A binding site that mixes carboxylates with hydrophobic side chains poses a problem of placement: an antibody must cover the nonpolar surface without leaving nearby charges short of partners. The target here was a phosphopantetheine attachment site from Gammaproteobacteria, and the binder was an antibody Fv. All structures were computed, and every statement about binding is a prediction drawn from a modeled interface rather than a measurement.

Target sequence: MLDAQQVKNEVLDNIIQEVATILSEKSQPITQLESATAFSELSLTSLDLAELISNLEARYEVDPFEELVAITSVVTIDDLAAAYTLGLSGQSEETHDALSEELKAIKNQTR

Starting antibody, numbered sequentially along each chain: VH: EVQLVESGGGLIQPGGSLRLSCAASGLTVSKNGMHWVRQAPGKGLEWVSVLRYNGRTDYADSVKGRFTISRNNSKNTLYLQMNSLRAEDTAIYYCARRFFLIFDSWGQGTLVTVSS VL: DIQMTQSPSSVSASVGDRVTITCRASQGISNYLAWYQQKPGKAPQLLIYAASKLQSGVPPRFSGSGSGTDFTLTITSLQPEDFASYYCQQNYLNSPITFGGGTKVEIK

In silico complex, binder last:
């Protein structure tokens, strides 16, 4: 079973790749993307952000913004990764394993 | 722990119908992406269908219009209604849960044989 | 749809051999690829996710590499329990999910 750090890292990598893909398709300059990068620093439209979230929801088959995380609290790439990591913790709670507990701890550390 | 138990397979003639069931324990079907994956005898894996937590569905082109995935939340059970069956639908049908990009839970499968 | 072309379709090998299996995607899928092992009469079991990351409990003789369109699964010292079929699966899109055609690793 995956640990919470592996889950968070994969979600971070996926978000960075999706954002880079969107920016590349818009012929934007290559930007070094980091977990601390704020979405306000990027040349993304509301439609681009909706596409990103739709892709993450489809990929991870969870919607963390339904009950767990206010979408307005998401400022950085790291915030978005934390939201999806928390959503995944809800699916793993039914197994009562260490990953579920680690994912809950990540929520308690949100900025 | 998670258990997925398929049932409802059997021998059917071409054009017939069958409904497969997947009884789940250790997870809640309505809160997970639930899938059907099949394997023809001696062949590889072929994805068939998904029912997502939010009720959205999708199907492989080979089964679109003939198969319907559904669930009964009170019974924690996933279904696959298979209509207009063809010989090429002969396979072991697996129920699987997708968690974090992977199929981490699989049932043992139920055999569907479509022949005259 | 993203087609996954897996090769070889089978390989005959001896215990201790190095075995290499490849998958090619019909379009770029970054590192969104998983590898499964299936023993006869059993459901598939996950080996590798995100192209190169080993699932918990998978022996270190298994490794994955690749990004974009070309991916490789390597077994560096084949053991008796490794004689099985292996499948890649793209994770780039949820639907349609596609698998490679499989590689059967047989005892020589």
């Amino acid at each position: 079973m995956l640990d919470a750090q592996q889950v968070k890292n994969e979600v971070l990598d996926n978000i960075i790749q999706e954002v880079a893909t969107i920016l590349s398709e818009k012929s934007q300059p290559i930007t070094q993307l980091e977990s601390a990068t704020a979405f306000s620093e990027l040349s993304l439209t509301s439609l681009d952000l909706a596409e990103l979230i739709s892709n993450l929801e489809a990929r991870y088959e969870v919607d963390p913004f339904e009950e767990l995380v206010a979408i307005t609290s998401v400022v950085t790439i790291d915030d978005l990764a934390a939201a999806y990591t928390l959503g995944l913790s809800g699916q793993s709670e039914e197994t009562h394993d260490a990953l579920s507990e680690e994912l809950k701890a990540i929520k308690n550390q949100t900025r | 722990e998670v258990q997925l138990v398929e049932s409802g397979g059997g021998l059917i003639q071409p054009g017939g119908s069958l409904r497969l069931s997947c009884a789940a324990s250790g997870l809640t079907v309505s809160k997970n992406g639930m899938h059907w994956v099949r394997q023809a005898p001696g062949k590889g894996l072929e994805w068939v269908s998904v029912l997502r937590y939010n009720g959205r569905t999708d199907y492989a082109d080979s089964v679109k219009g003939r198969f319907t995935i559904s669930r009964n939340n009170s019974k924690n059970t996933l279904y696959l209604q298979m209509n207009s069956l063809r010989a090429e639908d002969t396979a072991i049908y697996y129920c699987a849960r997708r968690f974090f990009l992977i199929f981490d839970s699989w049932g043992q499968g139920t055999l569907v044989t479509v022949s005259s | 749809d993203i087609q996954m072309t897996q090769s070889p379709s089978s390989v005959s090998a001896s215990v201790g051999d190095r075995v290499t299996i490849t998958c090619r995607a019909s379009q770029g899928i970054s590192n969104y690829l998983a590898w499964y092992q299936q023993k006869p009469g059993k459901a598939p079991q996950l080996l590798i996710y995100a192209a190169s990351k080993l699932q918990s409990g998978v022996p270190p003789r298994f490794s994955g590499s690749g990004s974009g369109t070309d991916f490789t699964l390597t077994i560096t010292s084949l053991q008796p329990e490794d004689f099985a079929s292996y499948y890649c699966q793209q994770n780039y899109l949820n639907s349609p999910i596609t698998f490679g055609g499989g590689t059967k690793v047989e005892i020589k």

Antibody residues are labeled heavy or light; all others belong to the target. In the starting design, the first incumbent, heavy Phe99, Phe100 and Leu101 of CDR-H3 lay across a surface that included Leu88, Tyr60 and Arg59. Heavy His35 and Arg98 engaged Glu61 in a target loop.

The first step, heavy G26Y/F99D with light Y32F/Y49F, was disfavored by the calculation. No reliable pose emerged. Heavy Phe99 had rested against Leu88, Gln91, Ser92 and Leu99, a plausibly poor setting for a carboxylate, and light Phe32 lacked the hydroxyl of the tyrosine that had hydrogen-bonded to Asn14. The incumbent was retained.

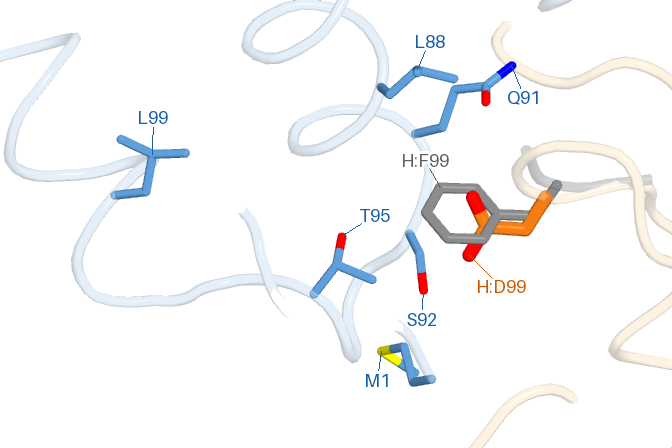
Heavy F99D near Leu88, Gln91 and Ser92, with the old side chain gray, the new one orange and target residues blue. Only one of the repeated predictions is pictured each time, with dashes for its possible hydrogen bonds; the text goes by what most predictions agree on, which may be fewer bonds.

Heavy G33E/F99L with light N31S/Y49W was predicted to impair binding. The variant could not be placed with confidence, so any explanation rests on the old contacts. Heavy Gly33 had lain near Glu61, where another glutamate might be repelled, while heavy position 99 lost its ring and framework light Tyr49, against Leu2, became bulkier.

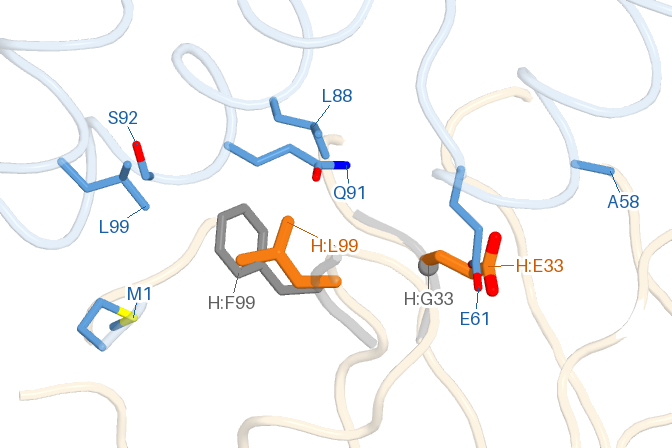
Heavy F99L/G33E, laid onto the earlier pose, near Glu61, Leu88 and Gln91.

Heavy G33N/L101E produced a large predicted gain. Heavy Asn33 in CDR-H1 lay against Glu61 and hydrogen-bonded to its backbone, where glycine had scarcely reached. Heavy Glu101 preserved the leucine's contact with Arg59 and Tyr60, adding a salt bridge to Arg59 and a hydrogen bond to Asn14. The pose shifted, and heavy Arg52 paired with Glu61. Both replacements plausibly supplied partners for polar groups, and both entered the new incumbent.

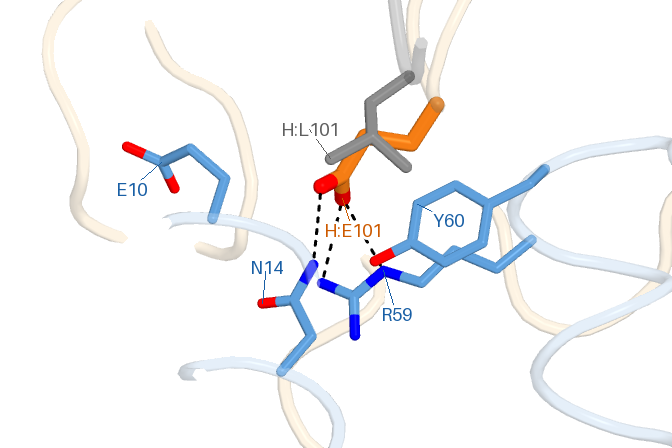
Heavy L101E beside Asn14, Arg59 and Tyr60.

The calculation favored the next step, heavy F99Y with light S30N. Heavy Tyr99 kept an aromatic ring against Leu88 and Gln91. In CDR-L1, light Asn30 formed a hydrogen bond to Glu18, which the shorter serine had only grazed. Their contributions could not be separated, and the pair was carried forward.

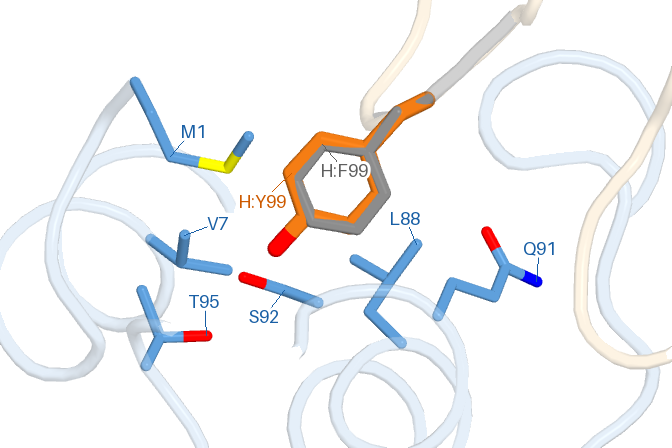
Heavy F99Y beside Val7, Leu88 and Gln91.

Heavy K31S/Y99T brought a predicted loss. Heavy position 31 remained marginal to Gly90 and Gln91. Heavy Thr99 gained a hydrogen bond to Gln91 but surrendered the ring's packing against it and Leu88, which suggested that covering this surface mattered more than the added bond.

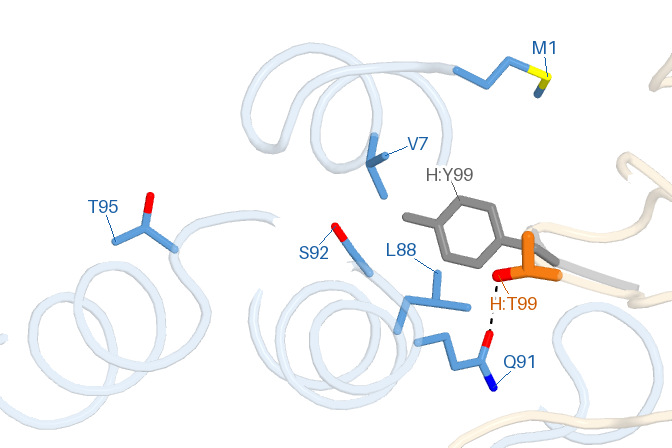
Heavy Y99T near Leu88, Gln91 and Ser92.

Heavy K31H with light Y32G left predicted binding essentially unchanged. Heavy His31 was as peripheral as the lysine. Removing light Tyr32 sacrificed a hydrogen bond to Glu18 and packing against Asn55 and Arg59, but light Tyr92 took up Glu18 and light Asn31 reached Asn14, perhaps in compensation. The incumbent stayed.

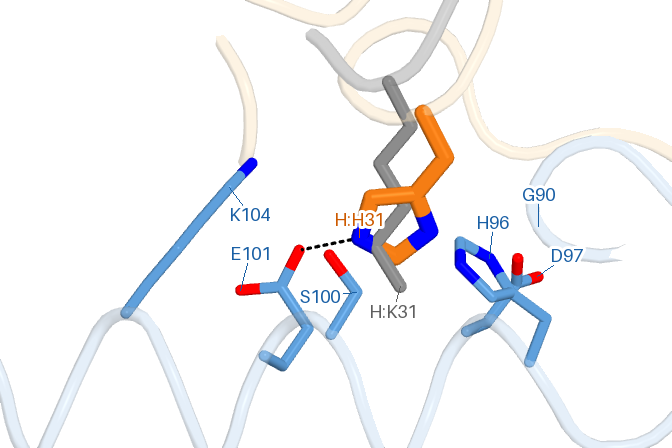
Heavy K31H near Gly90 and His96.

Heavy F100L with light N31E was disfavored by the calculation. Heavy Phe100 had spanned Leu2, Glu10, Val11 and Tyr60, whereas leucine lay only against Val7 and Tyr60. Light Glu31 kept the hydrogen bond to Gln17 but lost that to Arg59. Either the reduced coverage or the altered polar contacts could have been responsible.

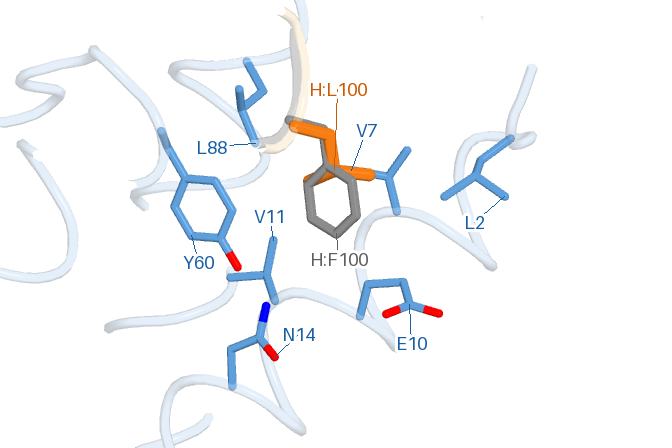
Heavy F100L among Leu2, Val7, Val11 and Tyr60.

A large predicted loss followed heavy N33G/E101L with light Y32K/Y92N. No dependable pose was found. The heavy replacements undid the earlier polar additions at Glu61, Asn14 and Arg59. The light replacements removed rings from Asn55 and put a lysine where the incumbent contacted Arg59, a possible source of repulsion.

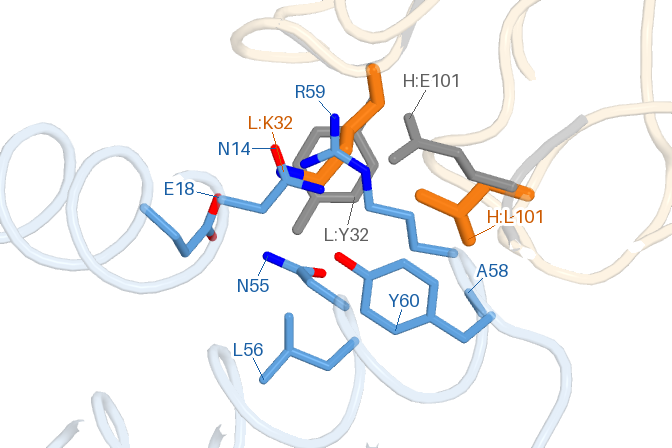
Light Y32K and heavy E101L, laid onto the earlier pose, near Asn14, Glu18 and Arg59.

Heavy D58N with light Q55V/Y92N/I97W was predicted to improve binding. In CDR-L3, light Trp97 reached Glu61, which isoleucine had not steadily touched, and light Asn92 traded packing on Asn55 for a backbone hydrogen bond to Arg59. Heavy Asn58 made no stable contact, and light Val55 merely brushed Met1. Heavy Arg56 switched its salt bridge from Glu66 to Glu57, while heavy Glu101 lost its bridge to Arg59. Closer enclosure of Glu61 may have helped, though no replacement was tested alone. All four joined the incumbent.

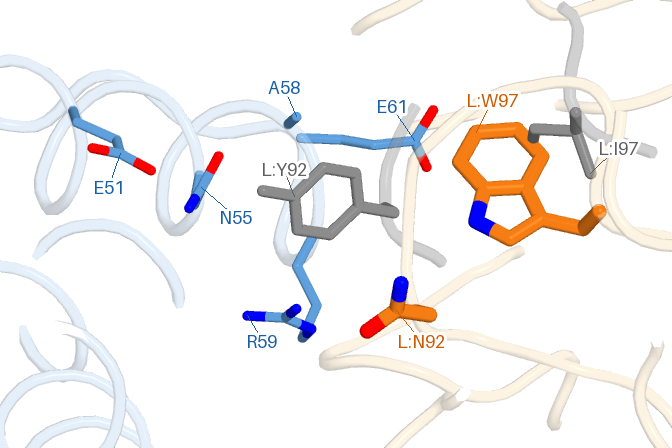
Light Y92N/I97W near Asn55, Arg59 and Glu61.

Heavy F103L with light L93K was strongly disfavored by the calculation. Light Lys93 gained packing and a hydrogen bond at Asn55, and neither residue at heavy position 103 steadily touched the target. Elsewhere, light Tyr32, Tyr49 and Asn91 lost contacts with Asn14, Leu2 and Arg59, respectively. The direct contacts did not explain the result; heavy Phe103 may have supported the antibody's own structure.

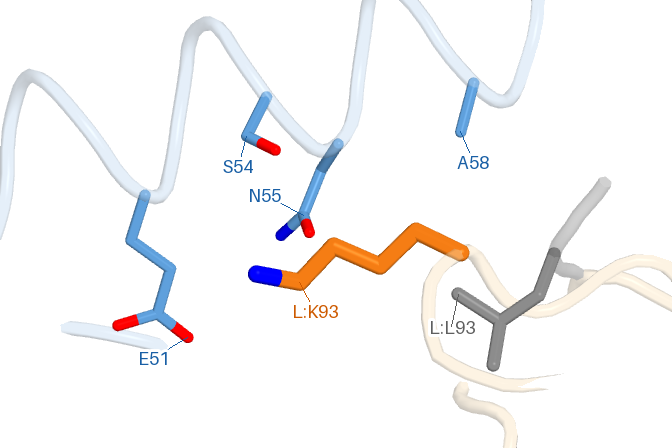
Light L93K near Glu51 and Asn55.

Heavy R56Y/Y99D was predicted to impair binding severely. Heavy Tyr56 in CDR-H2 offered no substitute for the arginine's salt bridge to Glu57. Heavy Asp99 made little contact where tyrosine had covered Val7, Leu88, Gln91 and Ser92. Lost charge pairing and lost nonpolar coverage probably both contributed.

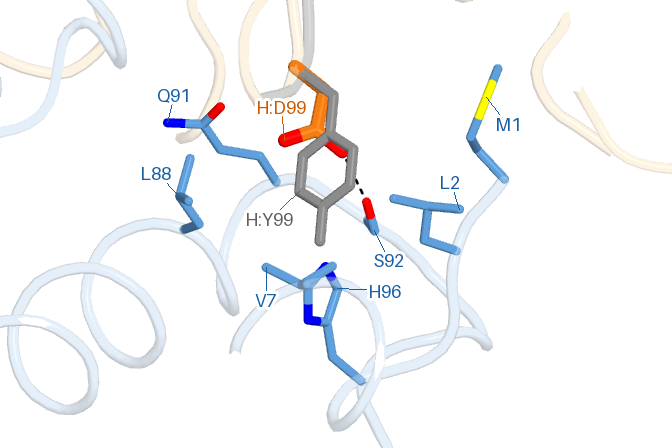
Heavy Y99D near Val7, Leu88 and Gln91.

Heavy R98W/Y99I with light Y32F/Y49I gave a large predicted loss. The complex had no trustworthy pose. Heavy Arg98 had paired with Glu61 and hydrogen-bonded to the Arg59 backbone, and tryptophan could not supply its charge. The step also removed the ring over Leu88 and the light-chain tyrosines that had hydrogen-bonded to Glu18 and Glu10, leaving several possible causes.

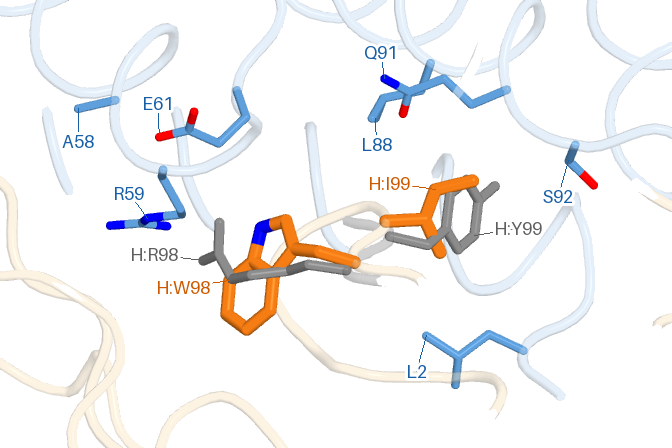
Heavy Y99I/R98W near Arg59, Glu61 and Leu88.

The calculation disfavored heavy R52K/Y53F. Heavy Lys52 still lay against Glu61 but formed no salt bridge, and light Trp97 lost contact there. Heavy Phe53 kept Val62 and reached Gln91 but, lacking a hydroxyl, gave up the hydrogen bond to the Asp63 backbone. Similar charge and shape apparently did not make up for precise hydrogen-bonding geometry.

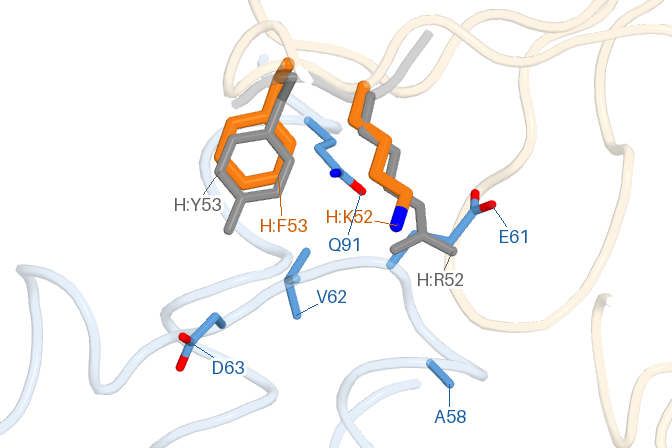
Heavy Y53F/R52K beside Glu61, Val62 and Asp63.

Heavy Y53T/Y99L with light N31G/S56G led to a large predicted loss. The pose was too uncertain to interpret. The step removed the heavy-chain rings at Val62 and Leu88 and the light Asn31 amide that had engaged Gln17, any of which might have helped seat the antibody. Light Ser56 had made no persistent contact.

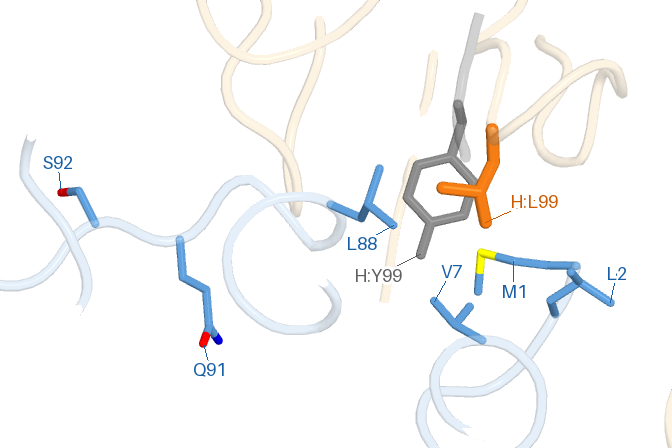
Heavy Y99L near Val7, Leu88 and Gln91.

Heavy R56D/F100S with light Y32E/W97L was heavily disfavored by the calculation. Heavy Asp56 abandoned Glu57, heavy Ser100 left the phenylalanine's hydrophobic site largely uncovered, and light Leu97 fell short of Glu61. Light Glu32 still touched Arg59 but lost Asn14 and Glu18. Added negative charge probably suited this acidic face poorly, and the return of the salt bridge between heavy Glu101 and Arg59 did not compensate.

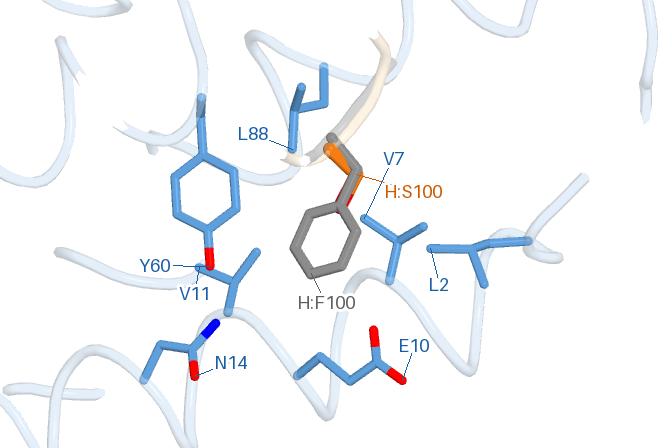
Heavy F100S among Leu2, Val7, Val11 and Tyr60.

Heavy N33F/R52H was predicted to impair binding greatly. Heavy Phe33 found Val62 and Leu88 but gave up the asparagine's hydrogen bonds to Gln91 and the Glu61 backbone. Heavy His52 lost the salt bridge to Glu61, and as the pose shifted, heavy His35 also released that residue. New hydrophobic contact seemingly could not replace this polar network.

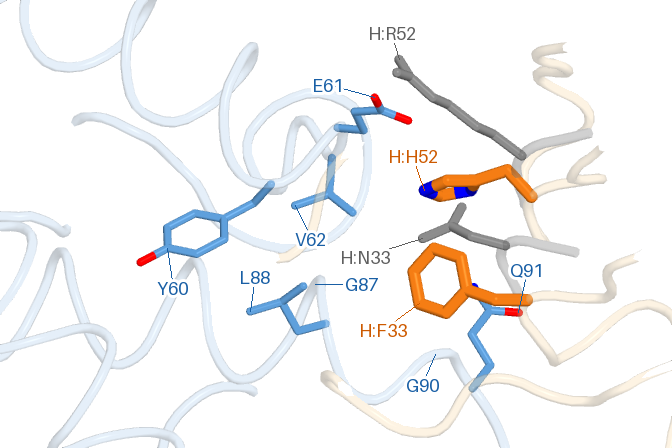
Heavy N33F/R52H near Glu61, Val62 and Leu88.

The best design was therefore the incumbent from the ninth step, carrying heavy G33N/D58N/F99Y/L101E and light S30N/Q55V/Y92N/I97W. Its interface was modeled with confidence and represented a large predicted gain over the start.

Final antibody: VH: EVQLVESGGGLIQPGGSLRLSCAASGLTVSKNNMHWVRQAPGKGLEWVSVLRYNGRTNYADSVKGRFTISRNNSKNTLYLQMNSLRAEDTAIYYCARRYFEIFDSWGQGTLVTVSS VL: DIQMTQSPSSVSASVGDRVTITCRASQGINNYLAWYQQKPGKAPQLLIYAASKLVSGVPPRFSGSGSGTDFTLTITSLQPEDFASYYCQQNNLNSPWTFGGGTKVEIK

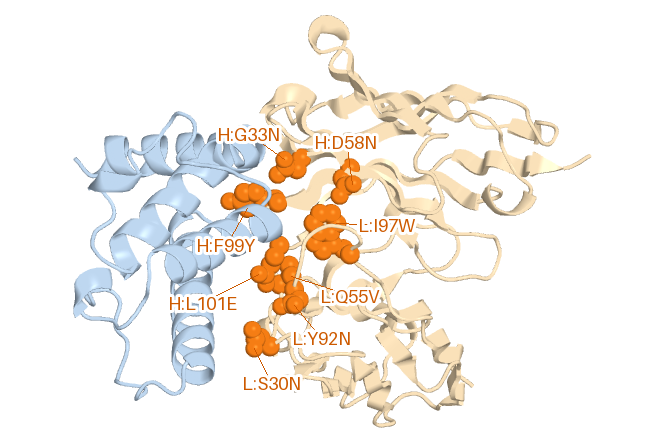
The final complex, with the target pale blue, the antibody pale orange and side chains that differ from the start as orange spheres.

Because replacements were always combined, the preferences at individual positions remained inferences. The predictions favored surrounding Glu61 with arginines at heavy 52 and 98, hydrogen-bonding side chains at heavy 33 and 35, and tryptophan at light 97. They favored aromatic rings at heavy 99, over Val7 and Leu88, and heavy 100, against Leu2, Val11 and Tyr60. Around this core, the preferred design placed heavy Tyr53 at the Asp63 backbone, heavy Arg56 at Glu57, heavy Glu101 at Asn14, light Asn31 at Gln17 and light Tyr49 at Glu10. The calculation generally disfavored variants that shrank the CDR-H3 rings, put carboxylates against acidic or nonpolar surface, or withdrew the polar partners of Glu61, even when new contacts formed elsewhere.